Engineer: The target is Pleckstrin homology domain-containing family J member 1, from Petromyzontidae: MRYNERELVSLAGQPCQRQARVQMRAWAAGKREGYKERNIKLVMNFLFYFRVDETEPVGALVLEECEVERNSLPNSNCFSLVYRGGTEQRYCFVCSSISECDEWMKLLARASYERMRRRAIGLREEIRQRTGKDPLEQYGISDESRFQLAQRKL

The starting nanobody, numbered sequentially along its chain, is: QVQLQESGGGLVQAGGSLRLSCAVSGSLGGDNILGWYRQAPGKQREFVASITSGGSTNYRDSVKGRFTISRDNAKNTVYLQMNSLKPEDTAVYYCNALESLSSGLRVIRFYWGQGTQVTVSS

Co-folded model of the target and the binder:
Amino acid sequence: MRYNERELVSLAGQPCQRQARVQMRAWAAGKREGYKERNIKLVMNFLFYFRVDETEPVGALVLEECEVERNSLPNSNCFSLVYRGGTEQRYCFVCSSISECDEWMKLLARASYERMRRRAIGLREEIRQRTGKDPLEQYGISDESRFQLAQRKL
Amino acid sequence: QVQLQESGGGLVQAGGSLRLSCAVSGSLGGDNILGWYRQAPGKQREFVASITSGGSTNYRDSVKGRFTISRDNAKNTVYLQMNSLKPEDTAVYYCNALESLSSGLRVIRFYWGQGTQVTVSS
């Protein structure tokens, strides 16, 4: 497990980067559920969702190895988080405006990128401590240069 | 639908023992974590203990050695054996389940019980 369950429940109660009331729909096991009103709350790289006016989370979507997609319809105020690997999981969100949708997509993509960046830095440091060598020095590329290039593709 | 029902709470004297049970109805995915939280009046809900489907346990420091969490996967039930109880253990105890709906614990569902009162008198 990449995170402690105790810490996850605690994080759901922490101050957020952004929260909003949205219509949210899950796809599970090839079956599409109806939209439900949810309060969504971003803390670090975790998107928690709650029943309206409740403080206990219904679920969490970890922004790691997921795709942030715009609905293909013109002028869409909807986006999706897509998890692949095994059975596909898809979570659709209807925002109050196209502008709000844009802001959420940008924020979620940033959170996913920063999580991946921090993990790669941690792995590089672990390898250096175990081997005495920086695995990226043979390419002459800094951590920031590599992640800045990857970020531009978002 | 997954529902959690606690039982076994009550009034006990300090130094005594209680065993809490939580029946899980419905189907949890194979990779899940069952646990116990507690909340005293005017305080935030706090972690007590957890157990993975593979049997790995985690405890709050103040209960280590006194409390034991266990699960019976065939009965879909989690237990908390509470020994050497102290007045500070007085709280509503909540059963909790964390279910991963994806590989790698990226899509997570939470479930909570209604709680059972534990009161430890001095």
């Amino acid at each position: 497990m990449r995170y402690n369950e105790r810490e996850l429940v605690s994080l759901a109660g922490q101050p957020c980067q952004r929260q909003a009331r949205v219509q949210m729909r899950a796809w599970a096991a090839g079956k599409r559920e109806g939209y439900k009103e949810r309060n969504i709350k971003l803390v670090m790289n975790f998107l928690f969702y709650f029943r309206v006016d409740e403080t206990e989370p219904v679920g969490a979507l970890v922004l790691e190895e997921c795709e942030v997609e715009r609905n293909s319809l013109p002028n869409s105020n909807c986006f999706s988080l897509v998890y692949r690997g095994g059975t596909e999981q898809r979570y659709c969100f209807v925002c109050s405006s196209i502008s709000e949708c844009d802001e959420w997509m940008k924020l979620l993509a940033r959170a996913s990128y920063e999580r991946m960046r921090r993990r790669a830095i941690g792995l590089r440091e672990e390898i250096r401590q175990r081997t005495g060598k920086d695995p990226l020095e043979q390419y002459g590329i800094s951590d920031e240069s590599r992640f800045q290039l990857a970020q531009r593709k978002l | 639908q997954v529902q959690l029902q606690e039982s076994g709470g009550g009034l006990v004297q300090a130094g005594g023992s209680l065993r809490l049970s939580c029946a899980v109805s419905g189907s949890l995915g194979g990779d899940n974590i069952l646990g116990w939280y507690r909340q005293a009046p005017g305080k935030q809900r706090e972690f007590v203990a957890s157990i993975t489907s593979g049997g790995s346990t985690n405890y709050r420091d103040s209960v280590k050695g006194r409390f034991t969490i266990s699960r019976d996967n065939a009965k879909n039930t989690v237990y908390l054996q509470m020994n050497s109880l102290k007045p500070e253990d007085t709280a509503v105890y909540y059963c909790n389940a964390l279910e991963s709906l994806s590989s790698g614990l990226r899509v997570i569902r939470f479930y909570w019980g209604q709680g059972t009162q534990v009161t430890v008198s001095s």

Analyst: All structures and binding effects here are computed estimates, untested by experiment.

Engineer: Determine whether the L105->I/I108->W variant, changed in CDR3, retains, exceeds, or falls short of the starting design's binding.

Analyst: It is predicted to fall far short. Position 105 loses its packing against target M1 and Y3, W108 trades target Y3 for L8, and the pose shifts. Neither substitution can be blamed alone.

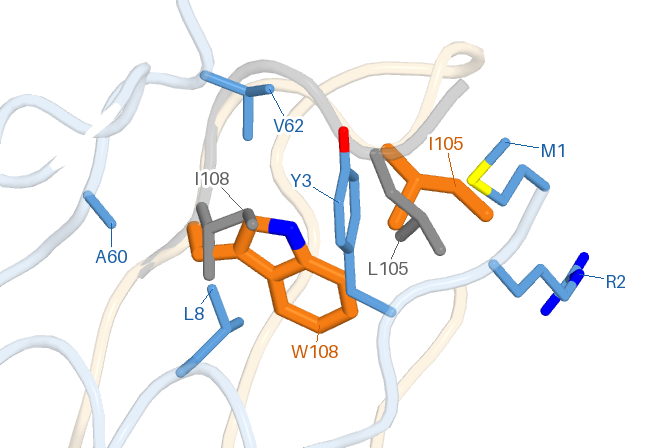
L105->I/I108->W near target M1, Y3 and L8, with old side chains gray, new ones orange and target residues blue. These views use one predicted model apiece and draw its polar contacts as dashes; the text goes by what most predictions agree on, which may be fewer bonds.

Engineer: Does the R106->M variant hold on to the target more tightly?

Analyst: Seemingly not; its predicted grip loosens. Methionine keeps the backbone pairing with target V62 but gives up the salt bridge to E65 and hydrogen bonds to the E65 and R84 backbones. Those may matter in this version of the loop.

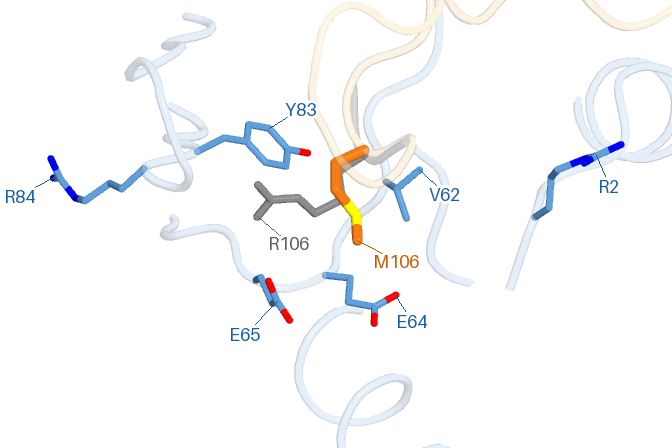
R106->M beside target V62, E65 and R84.

Engineer: Does R109->L outperform the running best at binding?

Analyst: No, it is predicted to underperform. Arginine hydrogen-bonds to target Y49 and lies against V58, while leucine only grazes them. The shorter, nonpolar side chain probably lacks the reach.

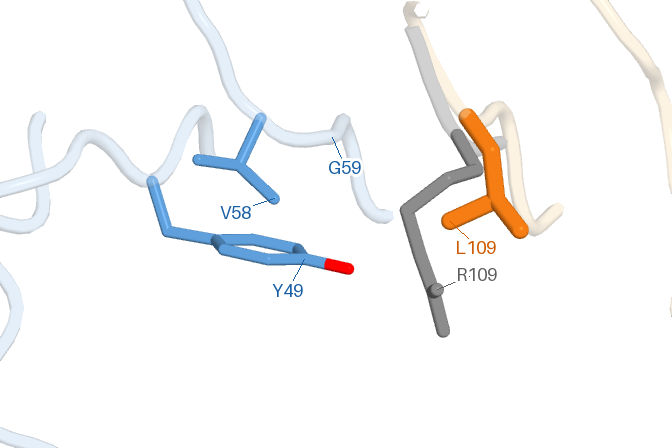
R109->L beside target Y49 and V58.

Engineer: Does S102->D, also in CDR3, retain, exceed, or fall short of the running best's binding?

Analyst: It exceeds it in the prediction and becomes the running best. Serine has no steady contact and aspartate merely brushes target Q89, so the benefit may be indirect. Binder N96 replaces S50 in hydrogen-bonding to target E5, and binder L98 and L105 gain packing on target M1 and R2.

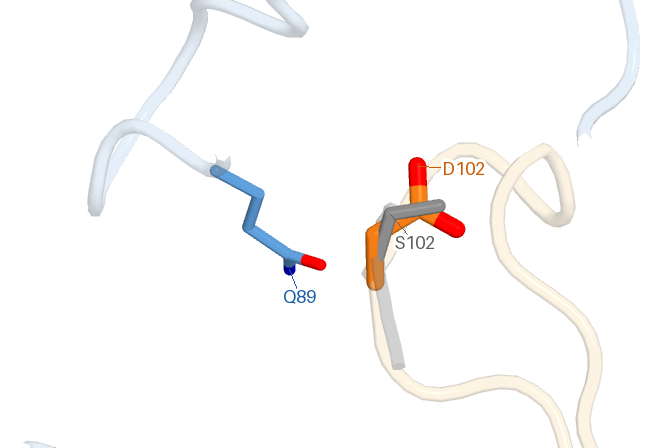
S102->D beside target Q89.

Engineer: Does R106->F/V107->I hold on more tightly?

Analyst: Seemingly not; the modelled grip loosens. Phenylalanine touches more of the target but cannot hydrogen-bond to the E65 and R84 backbones. I107 keeps valine's contacts with target L61, Y83 and Y91 and adds Q89. The contacts don't single out a cause.

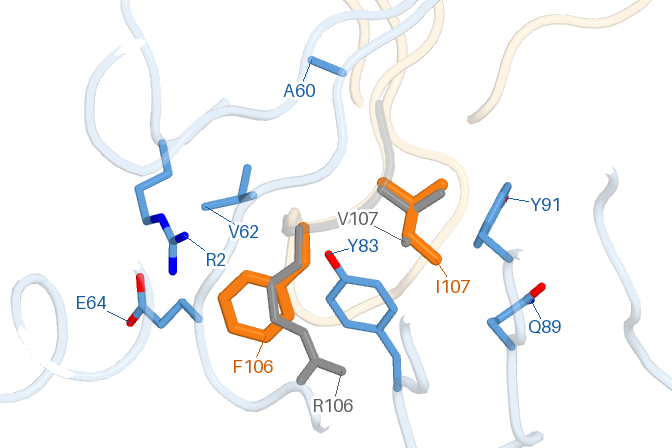
R106->F/V107->I among target V62, Y83 and Y91.

Engineer: Does D102->G/R106->Y outperform the running best?

Analyst: No, they are predicted to perform alike. Glycine drops the faint contact with target Q89, while tyrosine exchanges arginine's hydrogen bonds to E65 and R84 for one to target R2 and broader packing. Gains and losses may cancel. D102 and R106 stay.

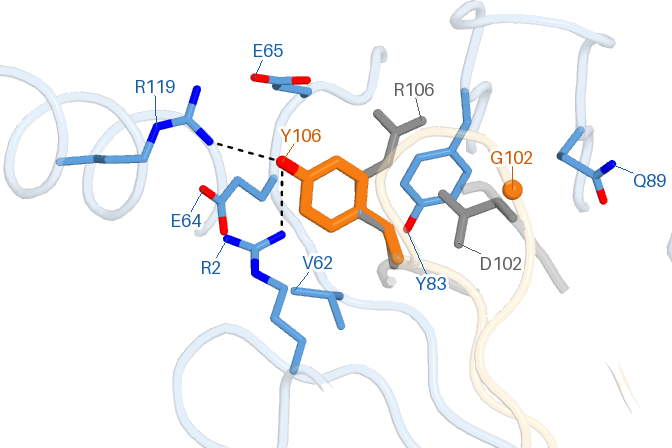
D102->G/R106->Y near target R2, E65 and Q89.

Engineer: Determine how S100->Y/L105->G compares with the running best.

Analyst: It exceeds it in predicted binding, and both substitutions carry forward. S100 hardly reaches target M1, whereas tyrosine rests against R2 and hydrogen-bonds to the Y3 backbone. Glycine surrenders leucine's packing on target R2, which gains a salt bridge from binder D31 and a hydrogen bond from the binder's S103 backbone. Removing leucine may make room for this arrangement, but the credit belongs to the pair.

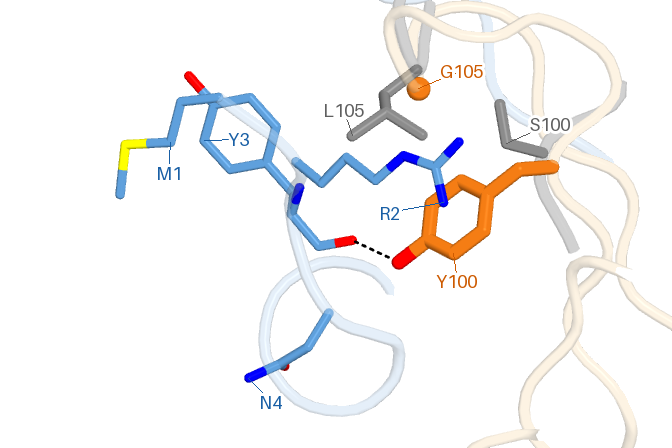
S100->Y/L105->G beside target M1, R2 and Y3.

Engineer: Does G105->S tighten the hold?

Analyst: Seemingly not; the predicted grip stays similar. Serine adds packing and a hydrogen bond to target R2, but binder S103 loses its bond to that residue, plausibly an even trade. G105 stays.

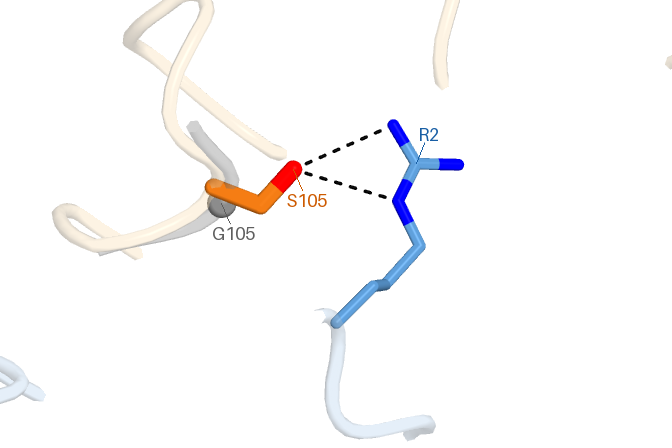
G105->S beside target R2.

Engineer: Does L98->V/I108->F outperform the running best?

Analyst: No, it is predicted to underperform badly. V98 still meets target E5, and F108 adds V62 to isoleucine's contacts with L8 and A60. However, binder S103 and R106 lose hydrogen bonds to target R2 and E64. The loop may be disturbed, though these changes hardly explain so large a drop.

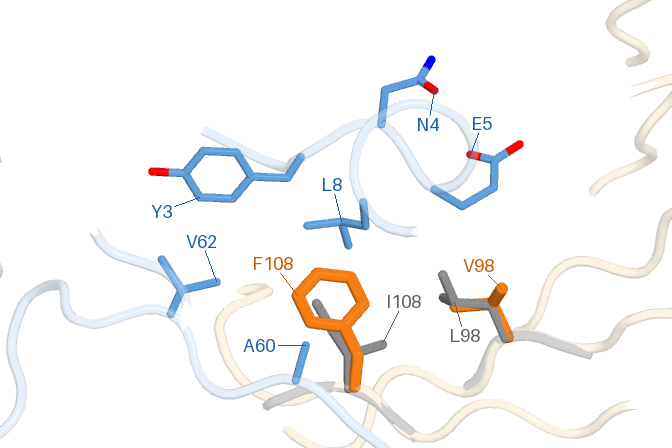
L98->V/I108->F near target E5, L8, A60 and V62.

Engineer: Does Y100->E/V107->F retain, exceed, or fall short of the running best's binding?

Analyst: It falls far short in the prediction, with no reliable binding arrangement. Glutamate removes the ring lying against target R2, and phenylalanine may overfill valine's place among target L61, Y83, Q89 and Y91. Either could be responsible.

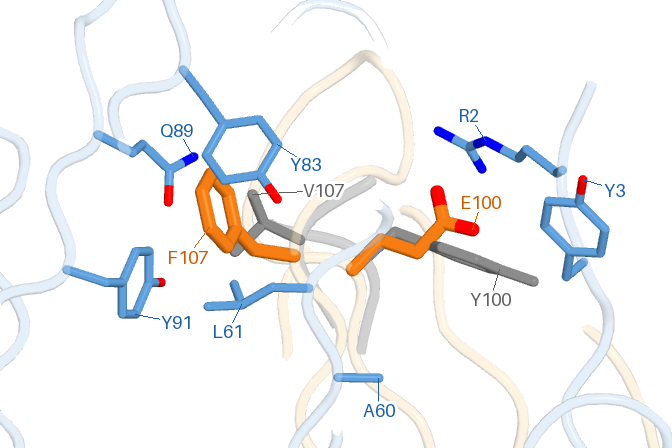
Y100->E/V107->F laid onto the earlier design's pose, near target R2, L61, Y83 and Y91.

Engineer: Does R106->L grip the target more tightly?

Analyst: Seemingly not; the computed grip stays similar, so arginine stays. Leucine keeps the backbone pairing with target V62 and packing against V62, E64 and Y83, while losing arginine's other hydrogen bonds. R106 no longer forms the E65 salt bridge in the running best, which may be why replacing it costs less than it did with methionine.

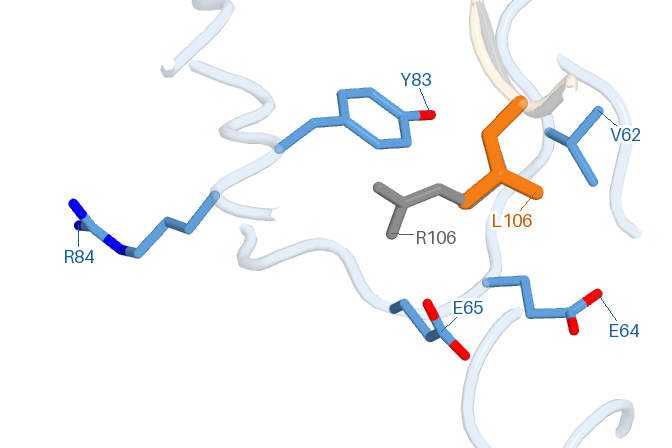
R106->L beside target V62, E64 and Y83.

Engineer: Does F110->W, near the end of CDR3, outperform the running best?

Analyst: No, it is predicted to underperform by a wide margin. Tryptophan keeps phenylalanine's contacts with target L8, V9 and P57 through G59, and adds A60. But binder R109 loses its bond to target Y49, and framework W112 leaves target V9. The larger ring probably crowds a snug site.

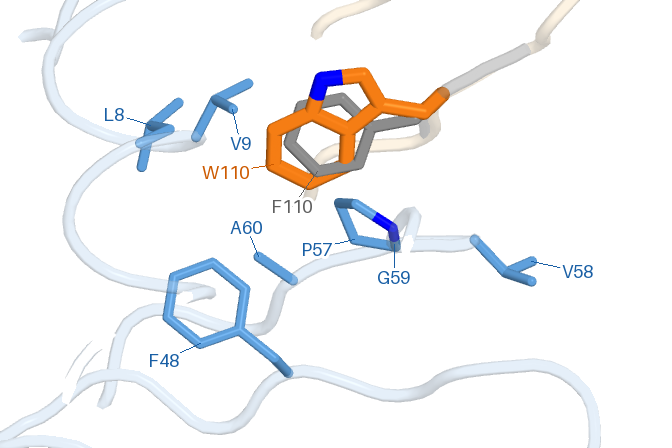
F110->W among target L8, V9 and P57 through A60.

Engineer: Determine how R106->Y alone compares with the running best.

Analyst: It retains the predicted binding, and arginine again stays. Like leucine, tyrosine preserves the backbone pairing with target V62 and packing on Y83, suggesting these matter more than charge here. Both variants also lose binder R109's bond to target Y49, so that loss alone probably doesn't explain the tryptophan result.

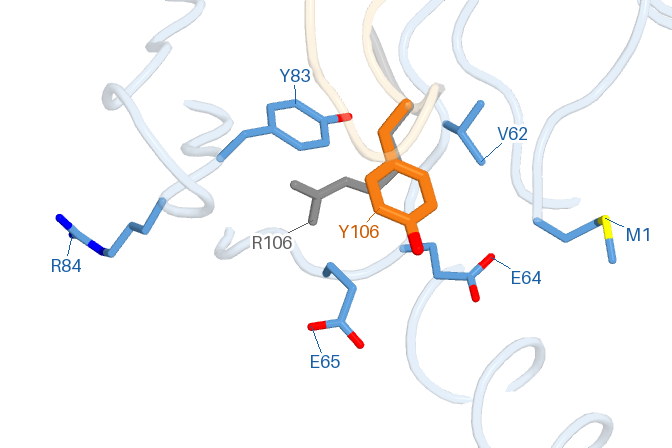
R106->Y beside target V62, E65 and Y83.

Engineer: Does L101->I/I108->Y hold on more tightly?

Analyst: Seemingly not; the modelled grip stays similar, and neither is kept. I101 packs against target Q89 in place of a backbone hydrogen bond. Y108 keeps the target L8 and A60 contacts, adds V62, and hydrogen-bonds to the Y3 backbone, perhaps offsetting bonds lost at R2 and E64. A ring at 108 can therefore be accommodated.

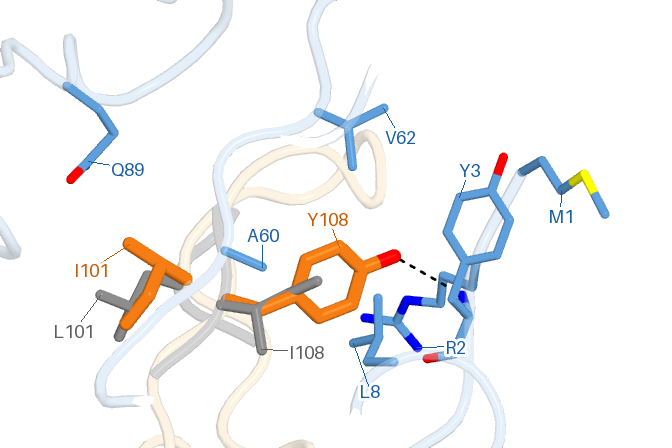
L101->I/I108->Y near target Y3, L8, A60 and Q89.

Engineer: Does I33->V/F110->D outperform the running best?

Analyst: No, it is predicted to underperform severely, and no dependable pose emerges. Valine shortens a CDR1 side chain resting on target E5. Aspartate replaces the ring against target L8 and V9 with a charge, the likelier cause, although the pair cannot be separated.

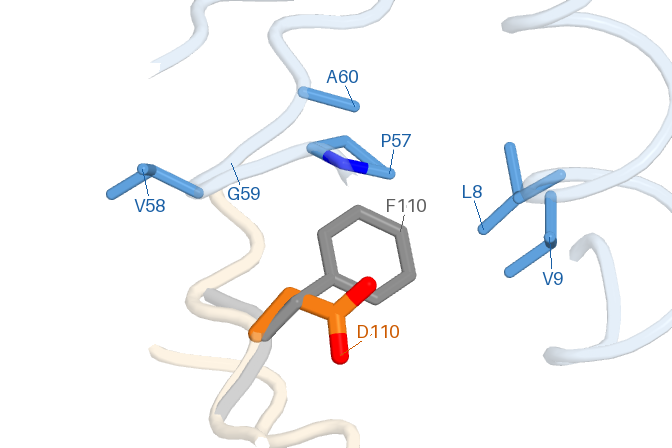
F110->D laid onto the earlier design's pose, near target L8, V9 and V58.

Engineer: Does G104->S/R109->F retain, exceed, or fall short of the running best's binding?

Analyst: It is predicted to fall far short. Serine, like glycine, only skims the target's N-terminus, while phenylalanine packs on target V58 but cannot hydrogen-bond to Y49. Together with the leucine result, this suggests 109 suits a long polar side chain, though losing glycine's flexibility may also hurt.

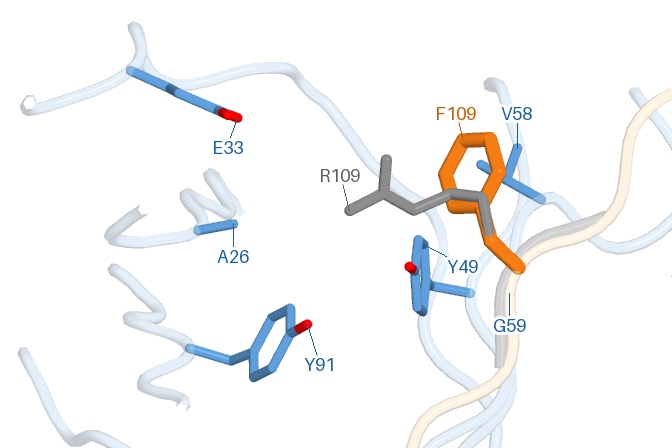
R109->F beside target Y49 and V58.

Engineer: Does D31->E, in CDR1, tighten the hold?

Analyst: Seemingly not; the predicted grip stays similar. Both acids form a salt bridge with target R2, and glutamate's added packing brings no clear benefit. D31 stays.

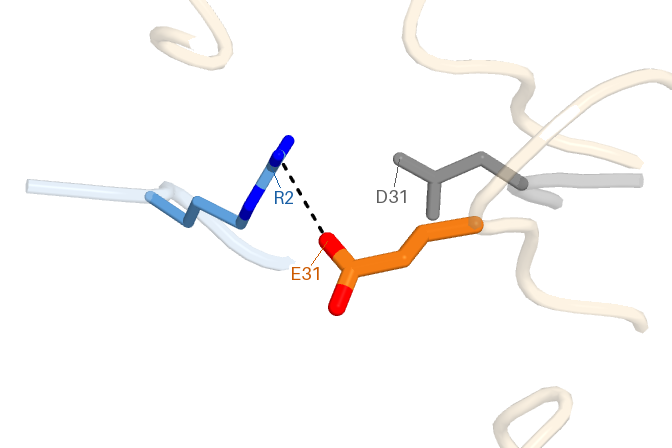
D31->E beside target R2.

Engineer: Which design comes out best overall?

Analyst: The one carrying S100->Y/S102->D/L105->G, with a confidently modelled interface and far better predicted binding than the start: QVQLQESGGGLVQAGGSLRLSCAVSGSLGGDNILGWYRQAPGKQREFVASITSGGSTNYRDSVKGRFTISRDNAKNTVYLQMNSLKPEDTAVYYCNALEYLDSGGRVIRFYWGQGTQVTVSS

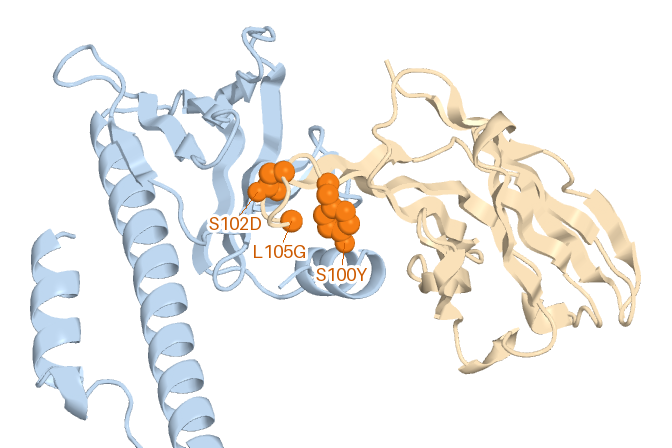
The whole final complex, with the target pale blue, the binder pale orange and side chains that differ from the start as orange spheres.

Engineer: What does this target want from a binder?

Analyst: The predictions favor a CDR3 whose backbone at 106, 108 and 110 pairs with target V62, A60 and V58. They favor phenylalanine at 110 against target L8 and V9, arginine at 109 toward Y49, and compact hydrophobic residues such as V107 and I108. Framework Y37, R45 and W112 support this by contacting target E5, V9 and E56.

Around target R2, they favor Y100 paired with a small residue at 105, and either acid at 31. Aspartate at 102 appears to help indirectly. In the final loop, 106 accepts arginine, leucine or tyrosine.

They argue against enlarging or charging 110 and against nonpolar replacements at 109. Added bulk at 107, and phenylalanine or tryptophan at 108, also look risky, though these appear only in paired substitutions. Extra contacts alone do not reliably improve predicted binding.